# Shaping an antibody against YbaQ

A glycine, with no side chain to get in a binder's way, sat in a short loop between two helices of our target, the putative HTH-type transcriptional regulator YbaQ.

Target: MLMHNPPHPGEVLRELCLEPLGLTVTAAAEALGVSRKTLSAVLNGKAGISPEMAIRLSIAFDTSAESWMNQQSQYELWHAEQHRNELNVKKLVAA

Starting antibody Fv: VH: EVQLQQSGPELVKPGASVKISCKASGYTFTSSLMNWVKQSHGKSLEWIGNIIPGRGDTSYNQKFKGKATLTVDKSSTTAYMELRSLTSEDSAVYYCTRLDVIQEYLDYWGQGTTLTVSS VL: DIVMTQSHKFMSTSVGDRVSITCKASQDIDDMLAWYQQKPGQSPKLLIYSASNRFTGVPDRFTGSGSGTDFTFTISSVQAEDLAVYYCQQSYQYPFTFGGGTKLEIK

Predicted structure:
Amino acid sequence: MLMHNPPHPGEVLRELCLEPLGLTVTAAAEALGVSRKTLSAVLNGKAGISPEMAIRLSIAFDTSAESWMNQQSQYELWHAEQHRNELNVKKLVAA
Amino acid sequence: EVQLQQSGPELVKPGASVKISCKASGYTFTSSLMNWVKQSHGKSLEWIGNIIPGRGDTSYNQKFKGKATLTVDKSSTTAYMELRSLTSEDSAVYYCTRLDVIQEYLDYWGQGTTLTVSS
Amino acid sequence: DIVMTQSHKFMSTSVGDRVSITCKASQDIDDMLAWYQQKPGQSPKLLIYSASNRFTGVPDRFTGSGSGTDFTFTISSVQAEDLAVYYCQQSYQYPFTFGGGTKLEIK
Repeated sequence: MLMHNPPHPGEVLRELCLEPLGLTVTAAAEALGVSRKTLSAVLNGKAGISPEMAIRLSIAFDTSAESWMNQQSQYELWHAEQHRNELNVKKLVAA
Repeated sequence: EVQLQQSGPELVKPGASVKISCKASGYTFTSSLMNWVKQSHGKSLEWIGNIIPGRGDTSYNQKFKGKATLTVDKSSTTAYMELRSLTSEDSAVYYCTRLDVIQEYLDYWGQGTTLTVSS
Repeated sequence: DIVMTQSHKFMSTSVGDRVSITCKASQDIDDMLAWYQQKPGQSPKLLIYSASNRFTGVPDRFTGSGSGTDFTFTISSVQAEDLAVYYCQQSYQYPFTFGGGTKLEIK
């Protein structure tokens, strides 16, 4: 079901992974095998979590890659739903 | 409100050791790195090192290896810096300061601890 | 170690003037530069992080710019309370290093 106003996955990553471990963005990016700028973009809500990033996060933090992808999908769907009336879509299936 | 409260001024003799404390409040102690900075009289600031409070991992400026030892007590949310084998060159104001892990800046500073090494 | 150079140790200005303080890094540090204000008898206070972002509660008159090796801190309209020493600091790599400071004097 659609979660109401879910946090961006970057906020989840910040609050549940980096801050509790005292891990700087620089150290986390090195461990994840990505550039600092790539990780910072996710953490600041400027980029989403790709499937590859979800796998990297699952390995580094012993989390579920599926859970990261679900968080990303819930975030994107909720924000898209706020513009539902602007989509101008006609119903094609009978009730 | 984030606060870093440091121990009071110290007057010590050369060759002694001193342990400066930094009591943190107003945030989750283990969510940030605790850093220490030296400010010599009328001079620039020198980064001494930092500690990850949750794990005890430390990073030191090579200049201060063997001089400074950083520790924490999580139960009292207090960071410590011990300076050993003191000389007059160690006379300075020492700050504890918190590193934000996301943007990597030193956002809150203690009031400073003045150390005077005099015979 | 990355050397941070502030070319002017002292700068003199008047209330209402625009003043700019420069900081040069000995190597590319991307945007990982912060600016601190230290008033007489006080500890440093963070003003600008990531080269151009104002920290919480910092007045709009304080701005930062630059990337790579050349950075500028600007006060658009100096106030009497801006009498302080201003330091730049890189967080690109350990050891973190500070500039020598620029003391702003107000006539």

H: and L: mark the antibody's heavy and light chains, each numbered sequentially; unprefixed residues are the target's. That glycine was G22. CDR-H3 lay along its loop, while CDR-L1 faced R36 and K37. Every structure and outcome here was computed, not measured.

## Trial 1

We began with H:L99K and H:I102V in CDR-H3. The leucine grazed T24, and the isoleucine packed against R14, L18 and V25. The predicted interaction suffered, and the edits were dropped. No reliable pose emerged; an added charge or a smaller hydrophobic side chain may have been responsible.

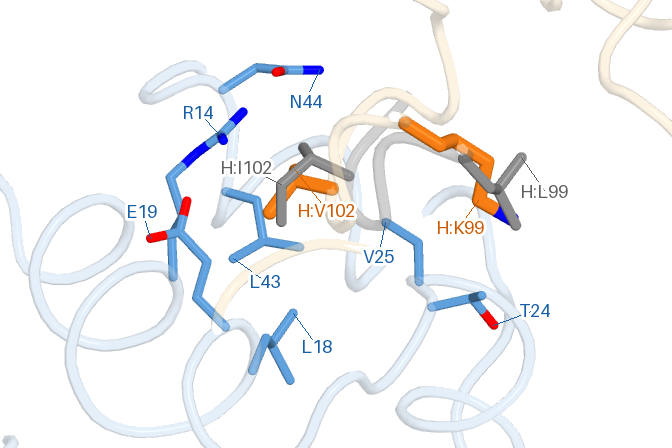
H:I102V and H:L99K near R14, L18, T24 and V25, with old side chains gray, new ones orange and target residues blue. Dashes in these pictures mark polar contacts in a single prediction; the discussion ignores those that don't recur across predictions.

## Trial 2

Next came H:E104I and L:D31G. The glutamate rested on T24, hydrogen-bonded to T26 and formed a salt bridge with R36, which the aspartate brushed. These edits were predicted to make a far poorer binder. The pose was uncertain, but isoleucine's side chain could supply none of those polar bonds.

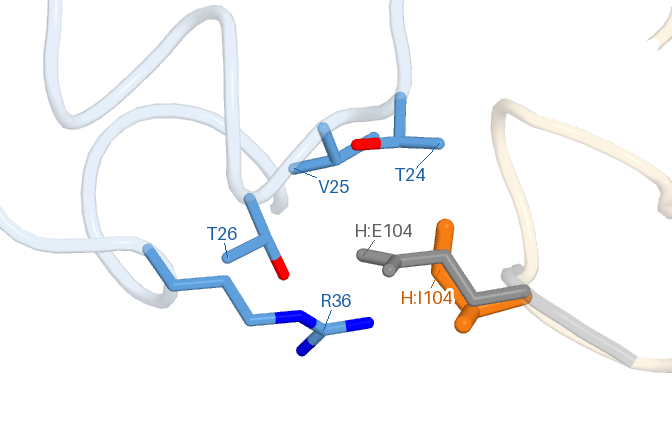
H:E104I laid onto the earlier design's pose, near T24, T26 and R36.

## Trial 3

This trial combined H:G54A, H:Q103D and L:Q93K. Only H:Q103 had a steady contact, a hydrogen bond to N44. So, variant versus current lead: the variant was predicted to bind tighter, and it took over. H:A54 now skimmed P20, L21 and G22, H:D103 gave up N44 and grazed R36, and L:K93 made no steady contact. An acid near the arginine may have helped, though no edit was isolated.

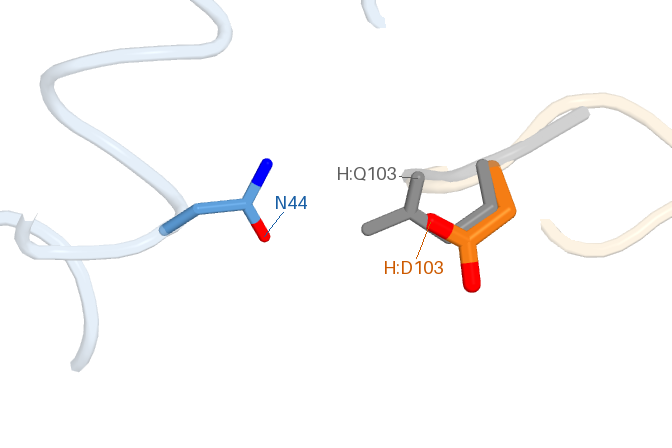
H:Q103D beside N44.

## Trial 4

Then came H:S31G, H:A54D and H:V101L. The serine leaned on E19, and the alanine skimmed the G22 loop. The valine nestled against E19, G22, L23 and T24, its backbone hydrogen-bonded to that of V25. The modelled interaction suffered badly, with no dependable pose. Perhaps the aspartate was unwelcome near hydrophobic L21 and acidic E19.

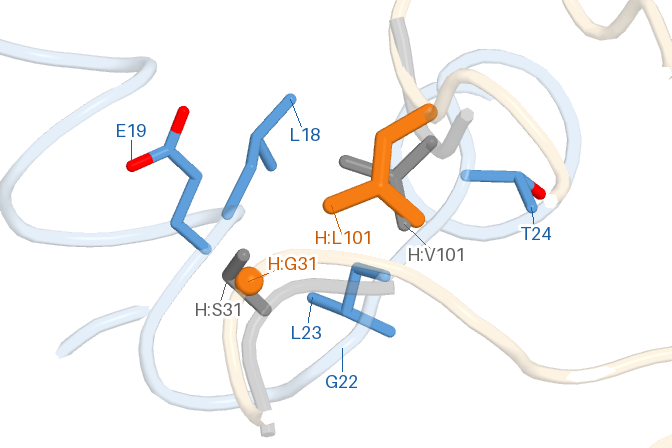
H:V101L and H:S31G near E19, G22, L23 and T24.

## Trial 5

H:S31N and H:V101Y revisited the residues on E19 and the loop, alongside L:Y92K, where the tyrosine had no steady contact. Against the current lead, the prediction was a much poorer binder. No convincing pose formed, possibly because a tyrosine ring overfilled the valine's place.

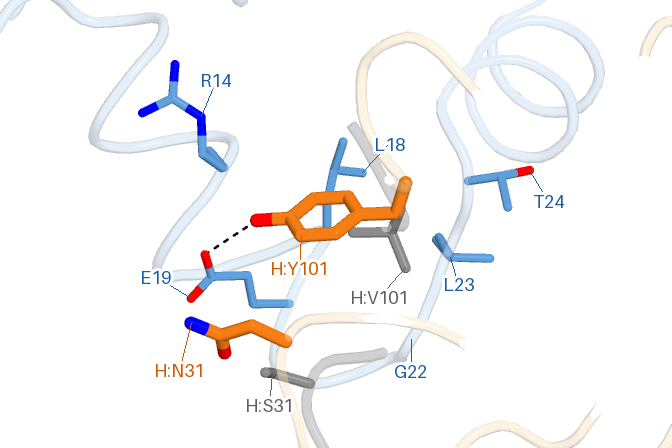
H:V101Y and H:S31N near E19, G22 and T24.

## Trial 6

The edits were H:L33I, H:I52T and L:D30E. Both heavy-chain residues packed against G22, the leucine also against T24, while the aspartate paired with K37. The variant was predicted to bind tighter and became the current lead.

H:T52 stayed on G22, H:I33 eased away, and H:R55 gained a hydrogen bond to the G22 backbone. L:E30 and L:D31 both formed salt bridges with R36, replacing H:E104 there. Glutamate's extra reach and a closer fit at the loop were plausible contributors.

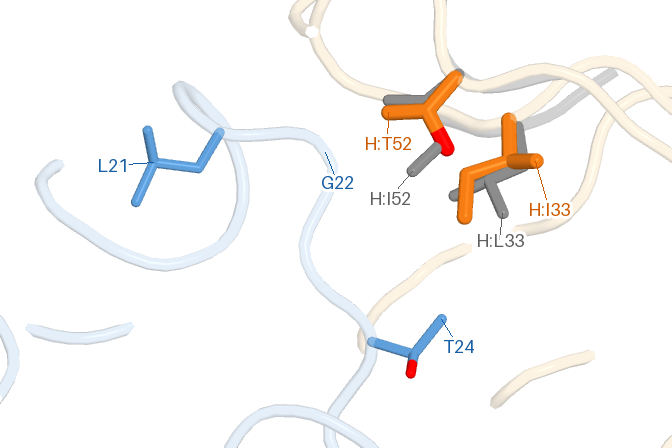
H:L33I and H:I52T near L21, G22 and T24.

## Trial 7

We moved to H:T52Y, H:E104H and L:M32V. The threonine lay on G22, the glutamate bonded to T26, and the methionine lay against R36. The computed interaction suffered severely. Without a trustworthy pose, we could only suspect crowding at G22, lost bonds to T26 or reduced packing on R36.

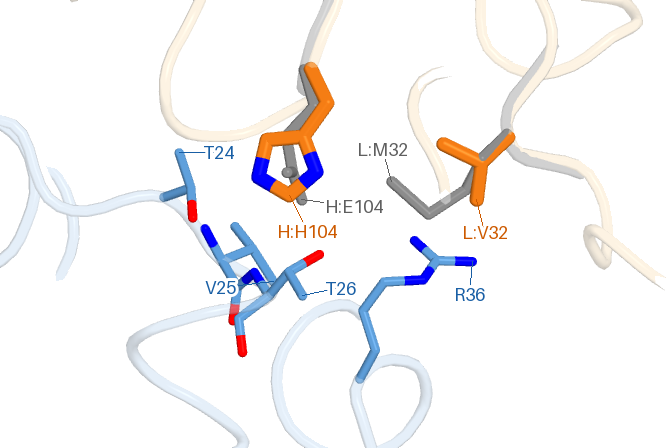
H:E104H and L:M32V laid onto the earlier design's pose, near T24, T26 and R36.

## Trial 8

This trial brought H:I33Q, H:L99I and H:I102L. The first two positions grazed T24, and H:I102 sat against R14 and L18. The edits were predicted to leave a far poorer binder, whose placement was unresolved. Leucine and isoleucine branch differently, so even these swaps could have disturbed CDR-H3, though the glutamine was also a suspect.

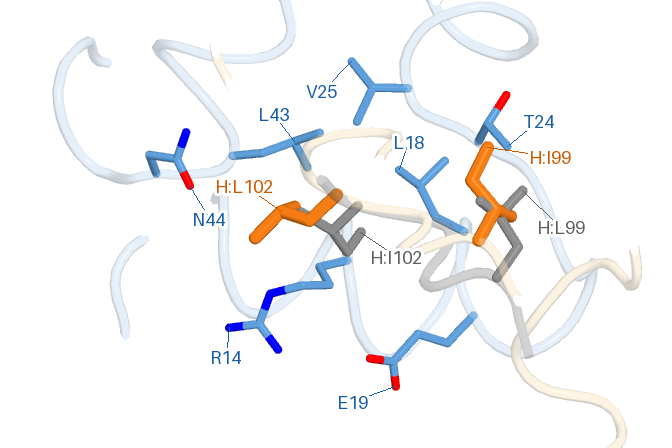
H:I102L and H:L99I near R14, L18 and T24.

## Trial 9

H:V101L returned, at the valine lying along the loop, with L:D31Y and L:M32D, whose original residues both engaged R36. Versus the current lead, predicted binding was weaker.

H:L101 kept the valine's contacts, suggesting that leucine alone did not explain trial 4. L:D32 and H:E104 paired with R36, but L:Y31 and L:E30 did not, and H:I102 lost L18. The new salt bridges apparently did not repay those losses.

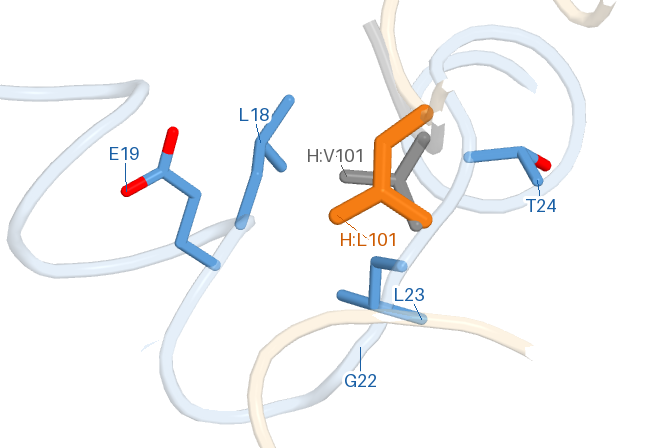
H:V101L near E19, G22, L23 and T24.

## Trial 10

Next were H:T30I, where threonine brushed E19, P20 and G22, and L:E30W, where glutamate paired with R36. The predicted interaction suffered greatly, and no clear pose remained. A bulky, neutral tryptophan could not make that salt bridge, one likely cost.

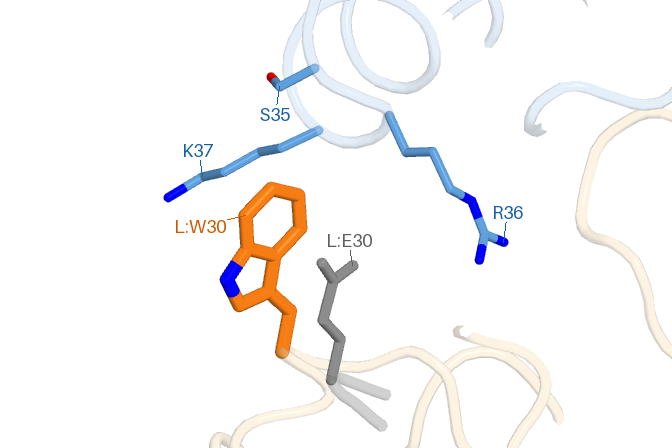
L:E30W near S35, R36 and K37.

## Trial 11

H:S31N came back with H:A54M. The serine rested on E19, and the alanine by now on L21. The binder was predicted to be essentially unchanged, so the current lead stayed. Both new residues kept those contacts, although H:R55 lost its bond to G22. These positions seemed to have room, making the asparagine an unlikely sole culprit in trial 5.

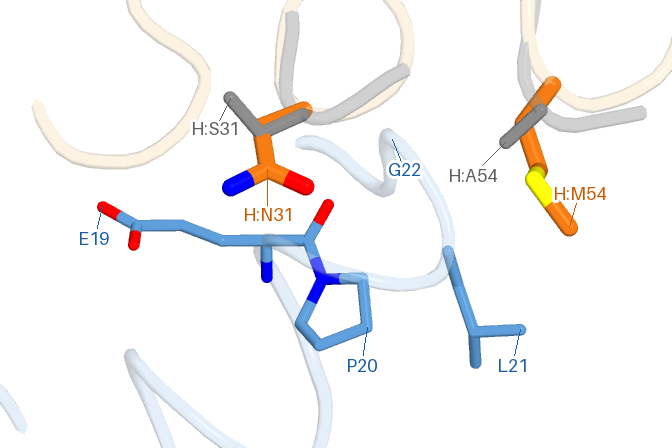
H:A54M and H:S31N near E19, P20 and L21.

## Trial 12

Here we had H:I33T, H:D57E and L:E30D. The isoleucine grazed G22 and T24, the aspartate had no steady contact, and the glutamate held R36. The variant was expected to bind more weakly.

H:T33 only brushed G22, H:E57 found no partner, and H:R55 released G22. Neither L:D30 nor L:D31 paired with R36, though H:E104 did and also packed against T26. This was consistent with position L:30 needing glutamate's length to reach the arginine.

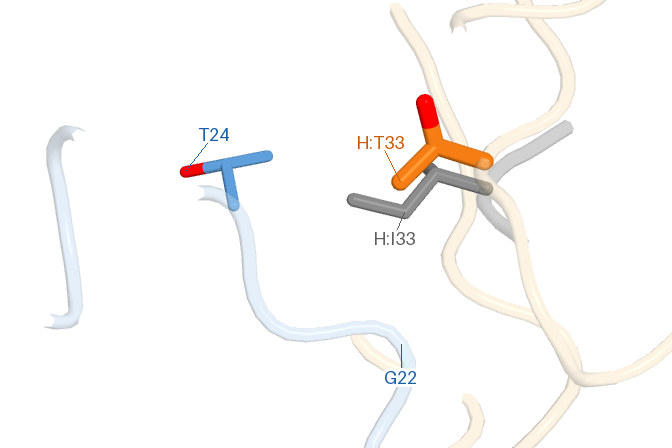
H:I33T near G22 and T24.

## Trial 13

H:S31K, H:V101Y and L:M32D changed residues lying on E19, the loop and R36, respectively. The modelled interaction suffered heavily, with no credible pose. The tyrosine, shared with trial 5, again suggested crowding, but it was never tested alone.

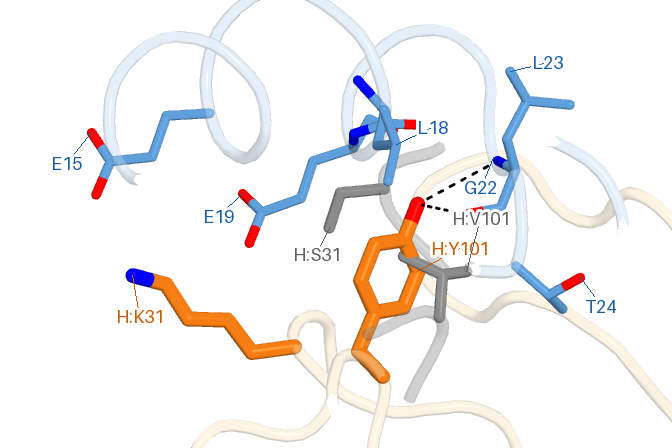
H:V101Y and H:S31K near E19, G22 and T24.

## Trial 14

Then came H:I33D, at the loop's edge, with L:D31P and L:M32W, replacing a salt bridge and a packing contact to R36. We were left with a far poorer predicted binder and no settled pose. Proline removed a charge and may have distorted CDR-L1, while the other edits added bulk there and a charge near the target's loop.

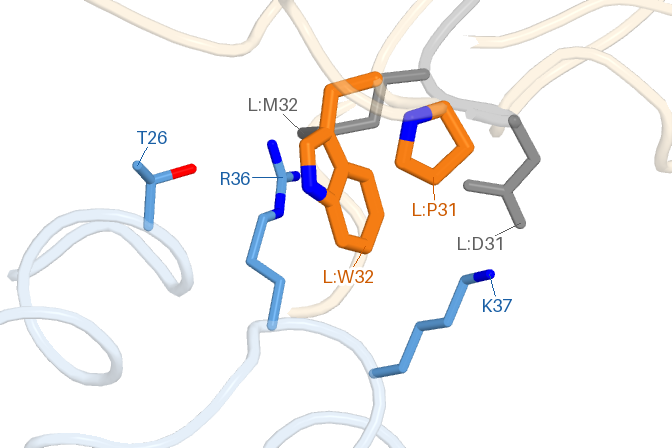
L:M32W and L:D31P near T26, R36 and K37.

## Trial 15

H:S32A and H:Y105K altered residues with no steady target contact. The variant was predicted to bind tighter and became the current lead. Neither new residue engaged the target, but neighbouring H:E104 now packed against T26. The contacts explained little; the effect may have come through the shape of the antibody's loops.

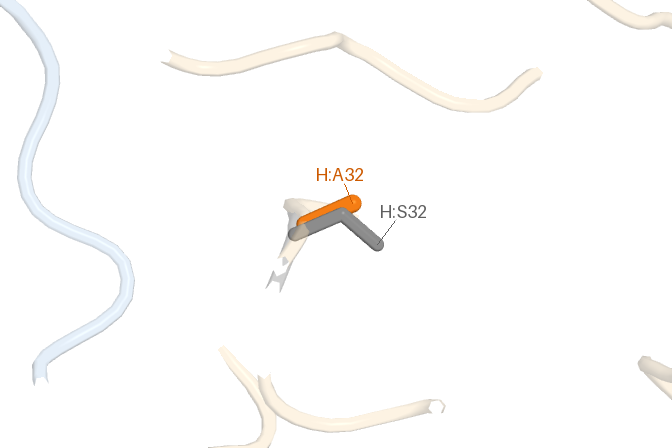
H:S32A, with no target residue close enough to draw.

## Trial 16

This trial joined H:I33Y, H:A54F and L:E30D, at residues that grazed G22 and T24, lay on L21 and paired with R36, respectively. The predicted interaction suffered sharply, and the pose was undetermined. The aromatic rings may have crowded the loop while the acid fell short of R36.

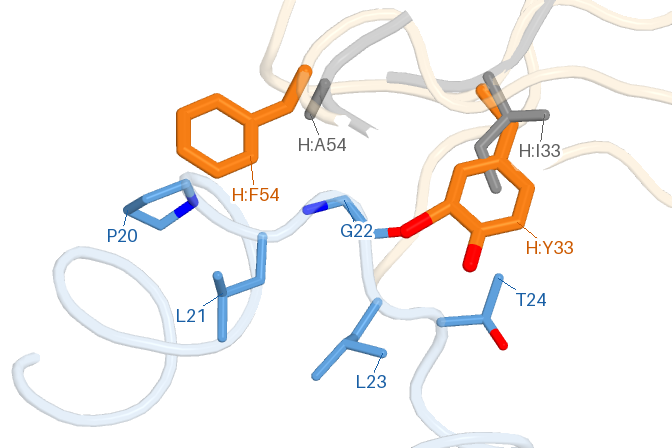
H:A54F and H:I33Y near L21, G22 and T24.

## What the target wanted

The best design came from trial 15 and carried H:S32A, H:L33I, H:I52T, H:G54A, H:Q103D, H:Y105K, L:D30E and L:Q93K. It was predicted to bind far better than the start, with moderate confidence in its interface.

Final design: VH: EVQLQQSGPELVKPGASVKISCKASGYTFTSAIMNWVKQSHGKSLEWIGNITPARGDTSYNQKFKGKATLTVDKSSTTAYMELRSLTSEDSAVYYCTRLDVIDEKLDYWGQGTTLTVSS VL: DIVMTQSHKFMSTSVGDRVSITCKASQDIEDMLAWYQQKPGQSPKLLIYSASNRFTGVPDRFTGSGSGTDFTFTISSVQAEDLAVYYCQQSYKYPFTFGGGTKLEIK

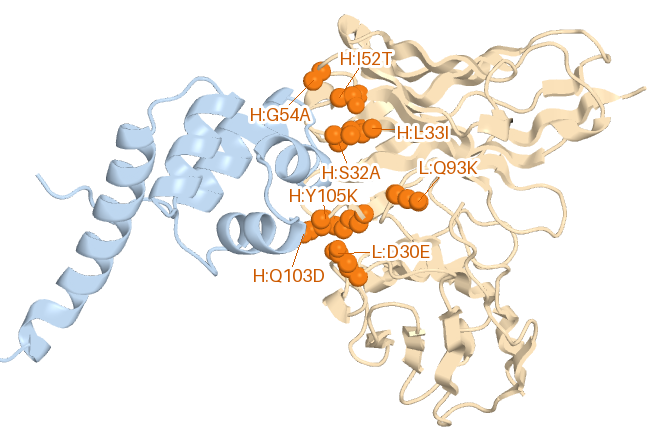
The final complex, with the target pale blue, the binder pale orange and side chains changed from the start as orange spheres.

The predictions favored a compact fit around the G22 loop: valine at H:101, backbone-bonded to V25, threonine at H:52, and H:R55 bonding to the backbone of L21 and G22. Isoleucine at H:102 covered R14 and L18, and glutamate at H:104 bonded to T26. R36 was best met by L:E30 and L:D31, with L:M32 packed alongside. H:31 and H:54 tolerated asparagine and methionine.

Although edits always came in groups, the predictions argued against aromatic rings at H:33, H:52, H:54 or H:101, against replacing H:I102 or H:E104, and against shortening or removing the acids facing R36.